The target is RNA 2',3'-cyclic phosphodiesterase from Clostridia.

Target sequence: MIAMRLFIAINFSTAMVASLARLQAELRQLPVPVKWVNPNSIHLTLKFLGEVDPARLEETGKALERATMGINPWDLEVKGTGVFPNWRSPRVIWAGVESEAPLYDLQRQVTQEYLALGFKADTFTPHLTLGRLRPGVAGGILREKLQSLANVSWGRERVTAVSLMESQLSPLGANYRPLLTLNLPIRV

Starting minibinder sequence: MDEYSPGVSPRDRRVFDKSYAYLKRAGKTKELDEIFETAGSINEILARVHDLFVEVFGISDHDEILAL

Predicted starting complex, target first:
Amino acid sequence: MIAMRLFIAINFSTAMVASLARLQAELRQLPVPVKWVNPNSIHLTLKFLGEVDPARLEETGKALERATMGINPWDLEVKGTGVFPNWRSPRVIWAGVESEAPLYDLQRQVTQEYLALGFKADTFTPHLTLGRLRPGVAGGILREKLQSLANVSWGRERVTAVSLMESQLSPLGANYRPLLTLNLPIRV
Amino acid sequence: MDEYSPGVSPRDRRVFDKSYAYLKRAGKTKELDEIFETAGSINEILARVHDLFVEVFGISDHDEILAL
Repeated sequence: MIAMRLFIAINFSTAMVASLARLQAELRQLPVPVKWVNPNSIHLTLKFLGEVDPARLEETGKALERATMGINPWDLEVKGTGVFPNWRSPRVIWAGVESEAPLYDLQRQVTQEYLALGFKADTFTPHLTLGRLRPGVAGGILREKLQSLANVSWGRERVTAVSLMESQLSPLGANYRPLLTLNLPIRV
Repeated sequence: MDEYSPGVSPRDRRVFDKSYAYLKRAGKTKELDEIFETAGSINEILARVHDLFVEVFGISDHDEILAL
């Protein structure tokens, strides 16, 4: 009866994974210690569900089906870079996202469907996590490099699917696996 | 002032900053570091930091948190 750590996400094509891997390789040249995300695991999170009882798995899958109704494939662009929470004490390095309206329509529908199941609304911040830093790493060198990349495109992606994902921690880091993948548009 | 790139609203940043500072002062640095080390997205970080804040301080309303 162990809780499952679940989230809703968009995964990326082989071409986008390769582009982001090249970005990570460029940034790895900096003298800044970063734990880089496996490029095959880079994703766009739509909603974090948290720890979910396996008995609720079926209802979380059905909620995703309802949330994706009426959403057709669309284009987004992965563009720019930044950090979180701030440049002085960065903890996350990310790539930015610019998208056509269906991303935001989908996010709103996801929020509504999961709120009905008791999952509180949260803020939506479209981004792709590239790496993590330990506390105390100074951000000055990183800031200069990432700001020079602020308007660089990492590529365009045609979004054709949305997934319910499980996150599992291991000694080698977090492992992600899709539990349900819905192709757009959803067929009823 | 704040040097975030786009994608996190100024209000969400202030809620996070306030929550983080109070949690750090309450001795929750280890828990905060675990969130950063294990979260797969900023969405997850914001959600888990807020949950920890509610657990420790019993305040969930963002306006109330900002008023601290």

All the structures and binding effects described here were predicted by computation, and none was measured.

## Design 1: E3D + I42A

Once E3D + I42A was in the sequence, predicted affinity was far lower than for the starting binder, which remained the reference. Shortening E3, in the N-terminal loop, removed its salt bridge to the target's R143. In helix 3, I42 had lain against target F84 and H127; alanine kept the F84 contact and a backbone hydrogen bond to H127 but no longer packed against the histidine. Elsewhere, binder D12 and H50 let go of target T123 and K120, respectively. Either mutation could have been responsible.

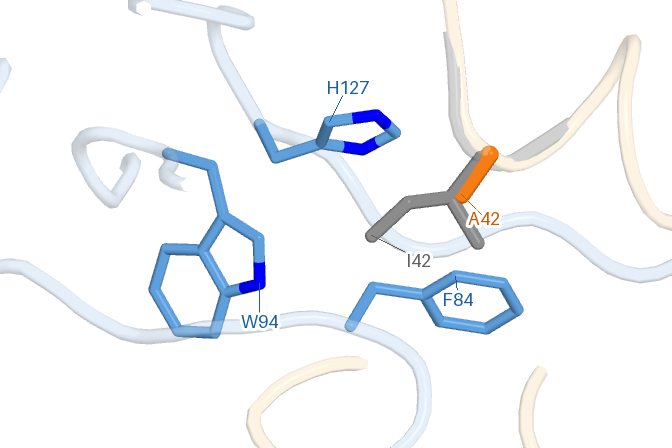
I42A beside target F84, W94 and H127, with the old side chain in gray, the new one in orange and target residues in blue. Dashes in these pictures mark polar contacts in a single prediction; the text follows the consensus of the predictions, so the two can differ.

## Design 2: F36E

F36E compromised predicted affinity. The helix 2 phenylalanine had rested on the target's F84, P85 and R91. With glutamate there the binder shifted, and residue 36 instead met target V92 and R132, its backbone bonding to T129. Binder F16 lost target F84, and D17 replaced D33 as the salt-bridge partner of target R91. A carboxylate was probably a poor substitute for an aromatic ring on this largely nonpolar patch.

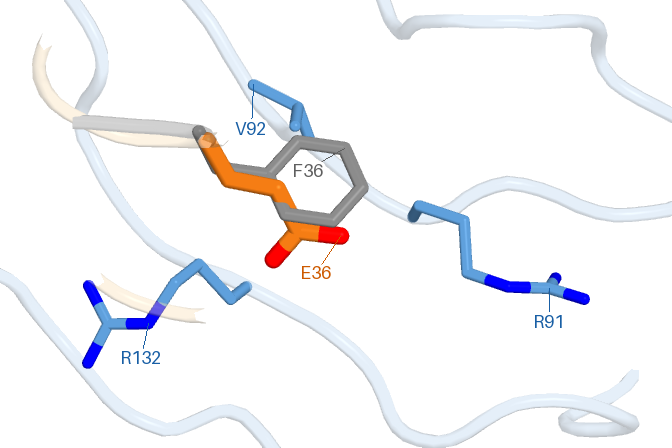
F36E with target R91, V92 and R132, the old binder overlaid on the new pose.

## Design 3: E44D + L46M

The E44D + L46M form was modelled to grip the target far less tightly. Both helix 3 positions kept their partners, 44 against target F48 and 46 against target F84. Around them, binder G40 lost its backbone hydrogen bond to target T129, N43 left target T45, and R48 left target F48. Despite new contacts from binder P6 and F36, the start of helix 3 seemed less well seated, though neither mutation could be singled out.

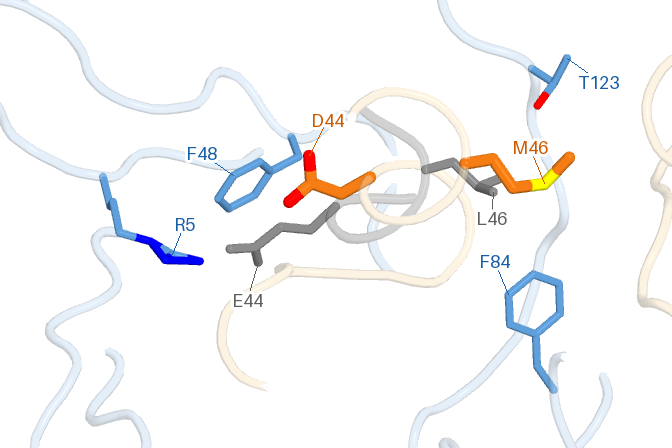
E44D + L46M with target R5, F48, F84 and T123.

## Design 4: F36W + A39D

With F36W + A39D in place, predicted affinity fell. Tryptophan covered the same target residues as phenylalanine had. In the loop before helix 3, A39 had offered only a backbone hydrogen bond to target R132; aspartate added salt bridges to target K35 and R132, along with contacts to A174 and Y176. However, the bridge from binder D33 to target R91 and the bond from binder G40 to target T129 disappeared. The added polar contacts may have come at the expense of the existing fit.

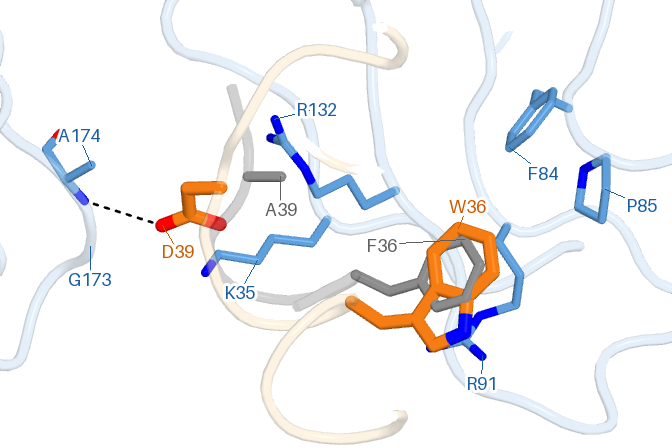
F36W + A39D with target residues including K35, F84, P85, R91 and R132.

## Design 5: I45V

I45V left predicted affinity essentially unaltered and was not carried forward. The helix 3 isoleucine had packed against target F84, which valine, a carbon shorter, only grazed. Binder F36 picked up target V92, while H50 lost its bond to target K120. Full contact from position 45 seemed dispensable, perhaps because other binder side chains also covered F84.

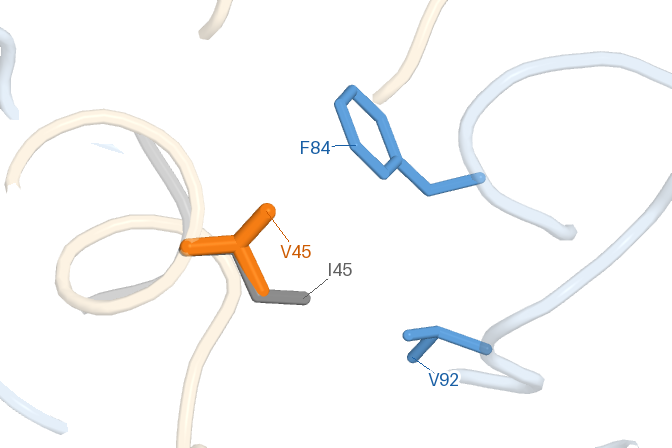
I45V beside target F84 and V92.

## Design 6: G40R

The G40R form was predicted to hold the target less tightly. Glycine, in the loop entering helix 3, had made a backbone hydrogen bond to target T129. Arginine lost it, lay against target Y176 and brought its positive charge close to target R5. The neighboring backbone bond from binder A39 to target R132 also went. I suspect that a side chain here kept the loop from settling against the target, with charge repulsion possibly adding to the cost.

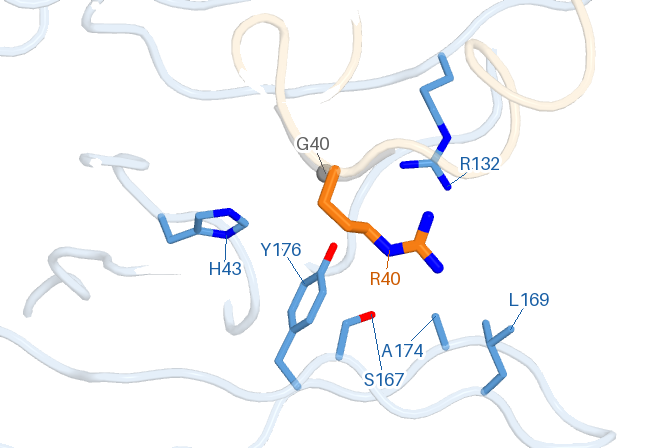
G40R with surrounding target residues including H43, R132 and Y176.

## Design 7: S5G + E44D

Once S5G + E44D was introduced, computed affinity dropped sharply. In the N-terminal loop, S5 had leaned on target W94, which glycine scarcely reached. D44 still touched target F48, but the bond from binder G40 to target T129 vanished, as in design 3, and binder Y4 and D12 lost target N86 and T123. Two large losses sharing E44D cast suspicion on the shorter acid, although each included another mutation.

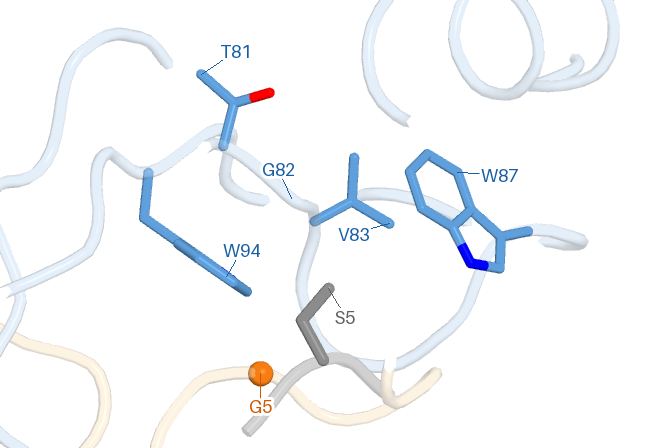
S5G with target T81, G82, V83, W87 and W94.

## Design 8: D2E

Predicted affinity was essentially unaltered by D2E, so the reference kept its aspartate. D2, near the binder's N-terminus, had no persistent partner, and the longer glutamate only brushed target R143. The charges were complementary, but so marginal a contact probably contributed little.

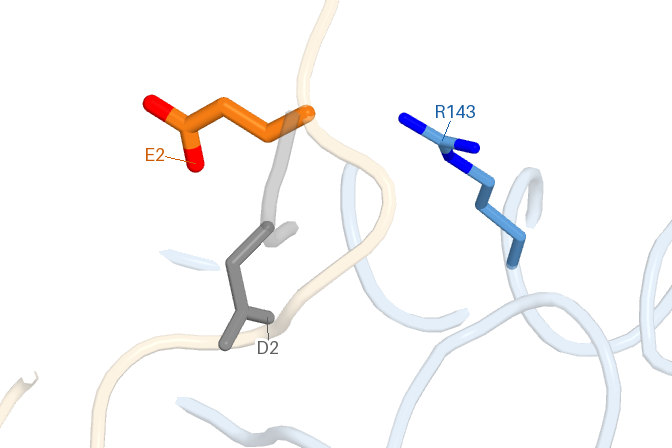
D2E near target R143, the old binder overlaid on the new pose.

## Design 9: A39V

The A39V form was modelled to grip the target far more weakly. Valine preserved the backbone hydrogen bond to target R132, so the residue's own contacts did not explain the loss. Just downstream, binder S41 and N43 both stopped packing on target T45, and H50 lost target K120. A side chain branched so close to the backbone may have distorted the turn into helix 3.

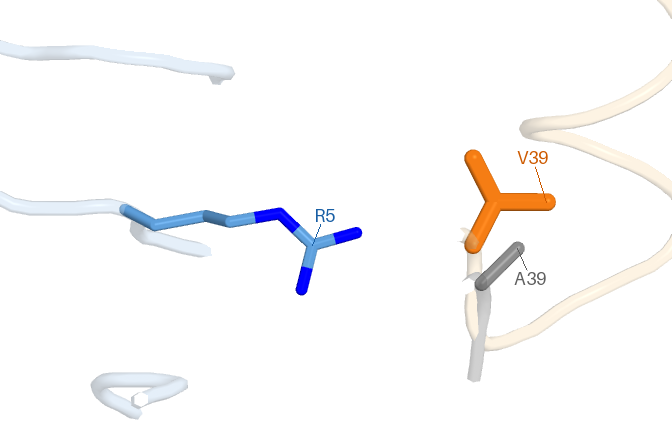
A39V with target R5.

## Design 10: P6A

With P6A in the sequence, predicted affinity was about the same, and the reference stood. Proline in the N-terminal loop had only skimmed target W94, whereas alanine packed against it. Neither the proline's rigidity nor this small extra nonpolar contact appeared to matter much.

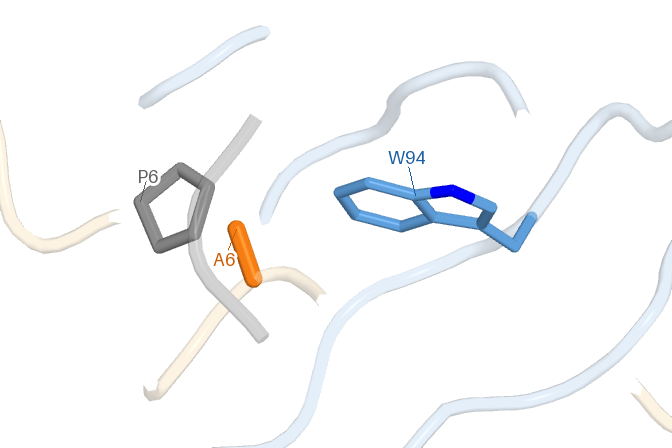
P6A beside target W94.

## Design 11: Y4D + A39Q

Y4D + A39Q compromised predicted affinity. The tyrosine in the N-terminal loop had covered target P85 and N86; aspartate gave that up for glancing contact with target V83 and W94. Q39 kept the backbone bond to target R132, added one to Y176 and touched G173, while binder I45 and H50 lost target F84 and K120. Removing the ring and enlarging residue 39 were both plausible causes.

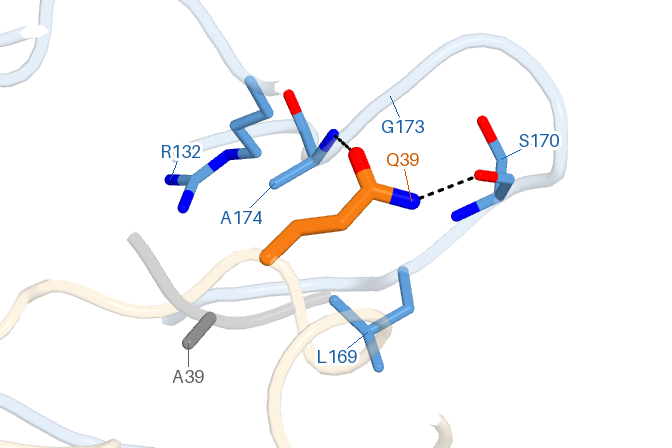
A39Q with target R132, L169, S170, G173 and A174.

## Design 12: P6G + Y20E

The P6G + Y20E form was predicted to grip the target more tightly, and it became the reference. G6 only brushed target V83 and W94, much as proline had brushed W94. Position 20, in helix 1, had no lasting target contact as either tyrosine or glutamate, so direct contacts did not account for the gain. Glycine may have let the loop relax, or the added acid may have suited the arginine-rich target surface, but the two mutations were not separated.

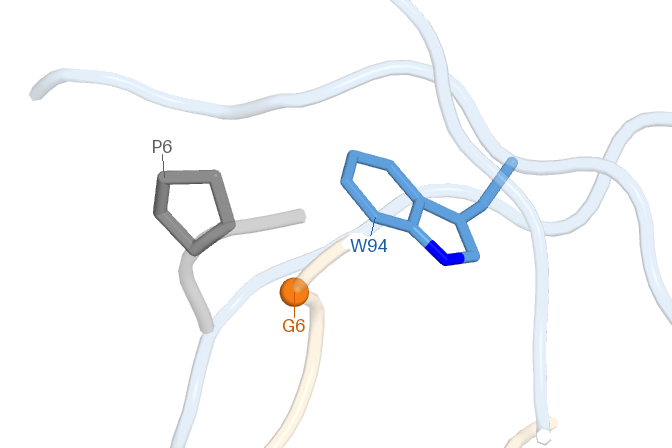
P6G beside target W94.

## Design 13: E3D

Once E3D was added to the new reference, predicted affinity was about unchanged, and the mutation was not kept. In this background E3 made a backbone-to-backbone hydrogen bond with target W87 and a salt bridge to R143. Aspartate kept the former, switched its bridge to target R88, bonded to that residue's backbone and packed against N86 and R88. This looked like an even trade. It also pointed toward I42A as the problem in design 1, with the caveat that the loop had since changed.

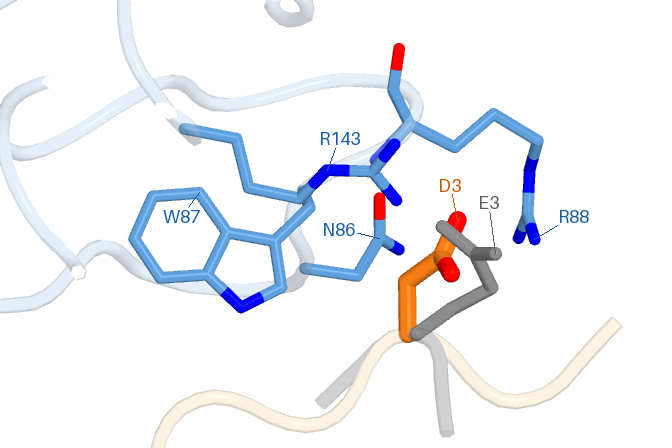
E3D with target N86, W87, R88 and R143.

## Design 14: G40A + E44Q

G40A + E44Q severely compromised predicted affinity. Like arginine before it, alanine at 40 exchanged the backbone bond to target T129 for contact with target Y176, suggesting that even a methyl group displaced the loop. E44 in this reference formed a salt bridge with target R5; neutral glutamine lost it while staying against target F48. Binder E37 and N43 also lost their hold on target R132 and T45. Both mutations removed a polar interaction, and either could have dominated.

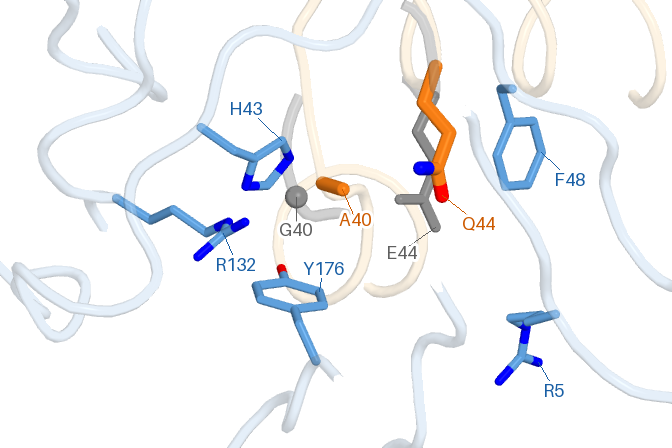
G40A + E44Q with target R5, H43, F48, R132 and Y176.

## Design 15: R13Q

The R13Q form was modelled to hold the target more tightly and became the reference, retaining P6G + Y20E. In helix 1, both arginine and glutamine hydrogen-bonded to the backbone of target P85, so the contacts offered no direct explanation. My inference is that glutamine supplied the same bond without bringing positive charge toward a region bearing target R88 and R91.

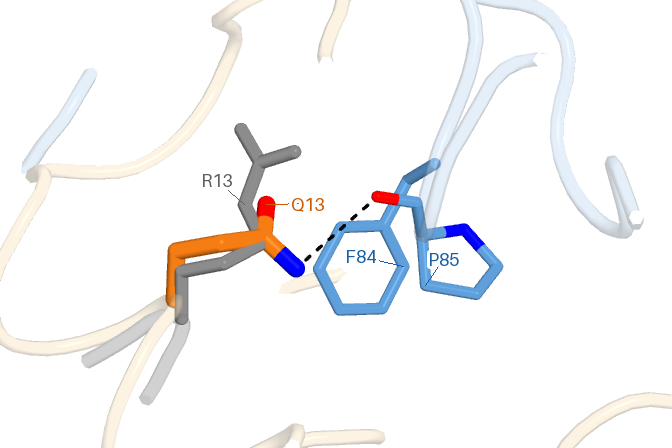
R13Q beside target F84 and P85.

## Design 16: E3D

With E3D placed alongside Q13, predicted affinity was again about unchanged, and the reference kept glutamate. E3 here had only its backbone bond to target W87. Aspartate retained it, packed against target N86 and R88, and formed salt bridges with R88 and R143. Meanwhile binder Y4 left target N86 and S5 left target G82, so gains at one loop position may have been offset at the next.

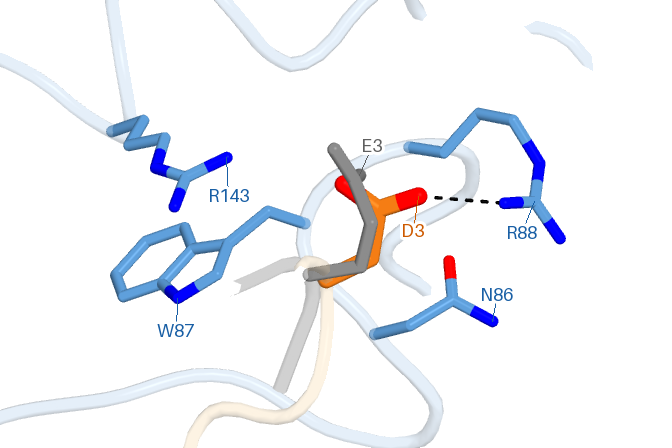
E3D with target N86, W87, R88 and R143.

## The final binder and what the target favors

The best binder was design 15, carrying P6G + R13Q + Y20E. It was predicted to bind far better than the starting sequence, with a confidently modelled interface.

Final sequence: MDEYSGGVSPRDQRVFDKSEAYLKRAGKTKELDEIFETAGSINEILARVHDLFVEVFGISDHDEILAL

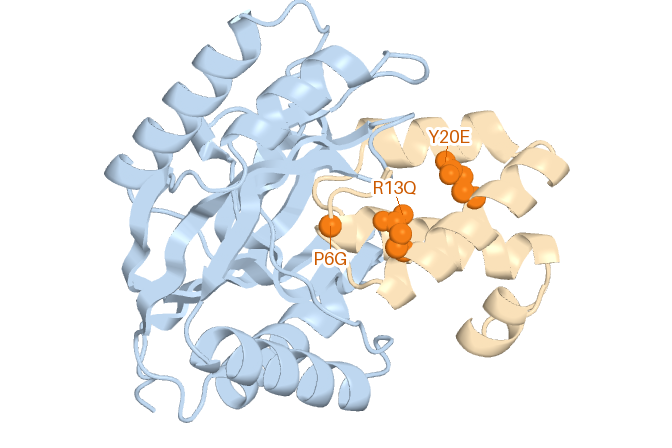
The whole final complex, with the target in pale blue, the binder in pale orange and side chains that differ from the start as orange spheres.

The predictions favored a nonpolar cluster around target F84 and P85, built from binder V8, F16, F36, I42 and I45. An aromatic ring at 36 and probably a full-sized hydrophobic side chain at 42 suited it, while 45 tolerated valine. They also favored small residues leading into helix 3, with A39 bonding through its backbone to target R132 and glycine at 40. Every design that enlarged either position was predicted to bind more weakly, even when it added salt bridges.

Around this core, the favored binder set acids against basic target residues: D33 against R91, E44 against R5 and D51 against K120. Shortening or neutralizing E44 looked risky, though neither was tested alone. Position 13 did better with a neutral hydrogen-bond donor than with arginine, and G6 and E20 were favored as a pair. In the N-terminal loop, either acid served at positions 2 and 3, and extra contacts there brought no clear predicted gain. Above all, the predictions argued against putting charge at 36 or bulk at 39 and 40.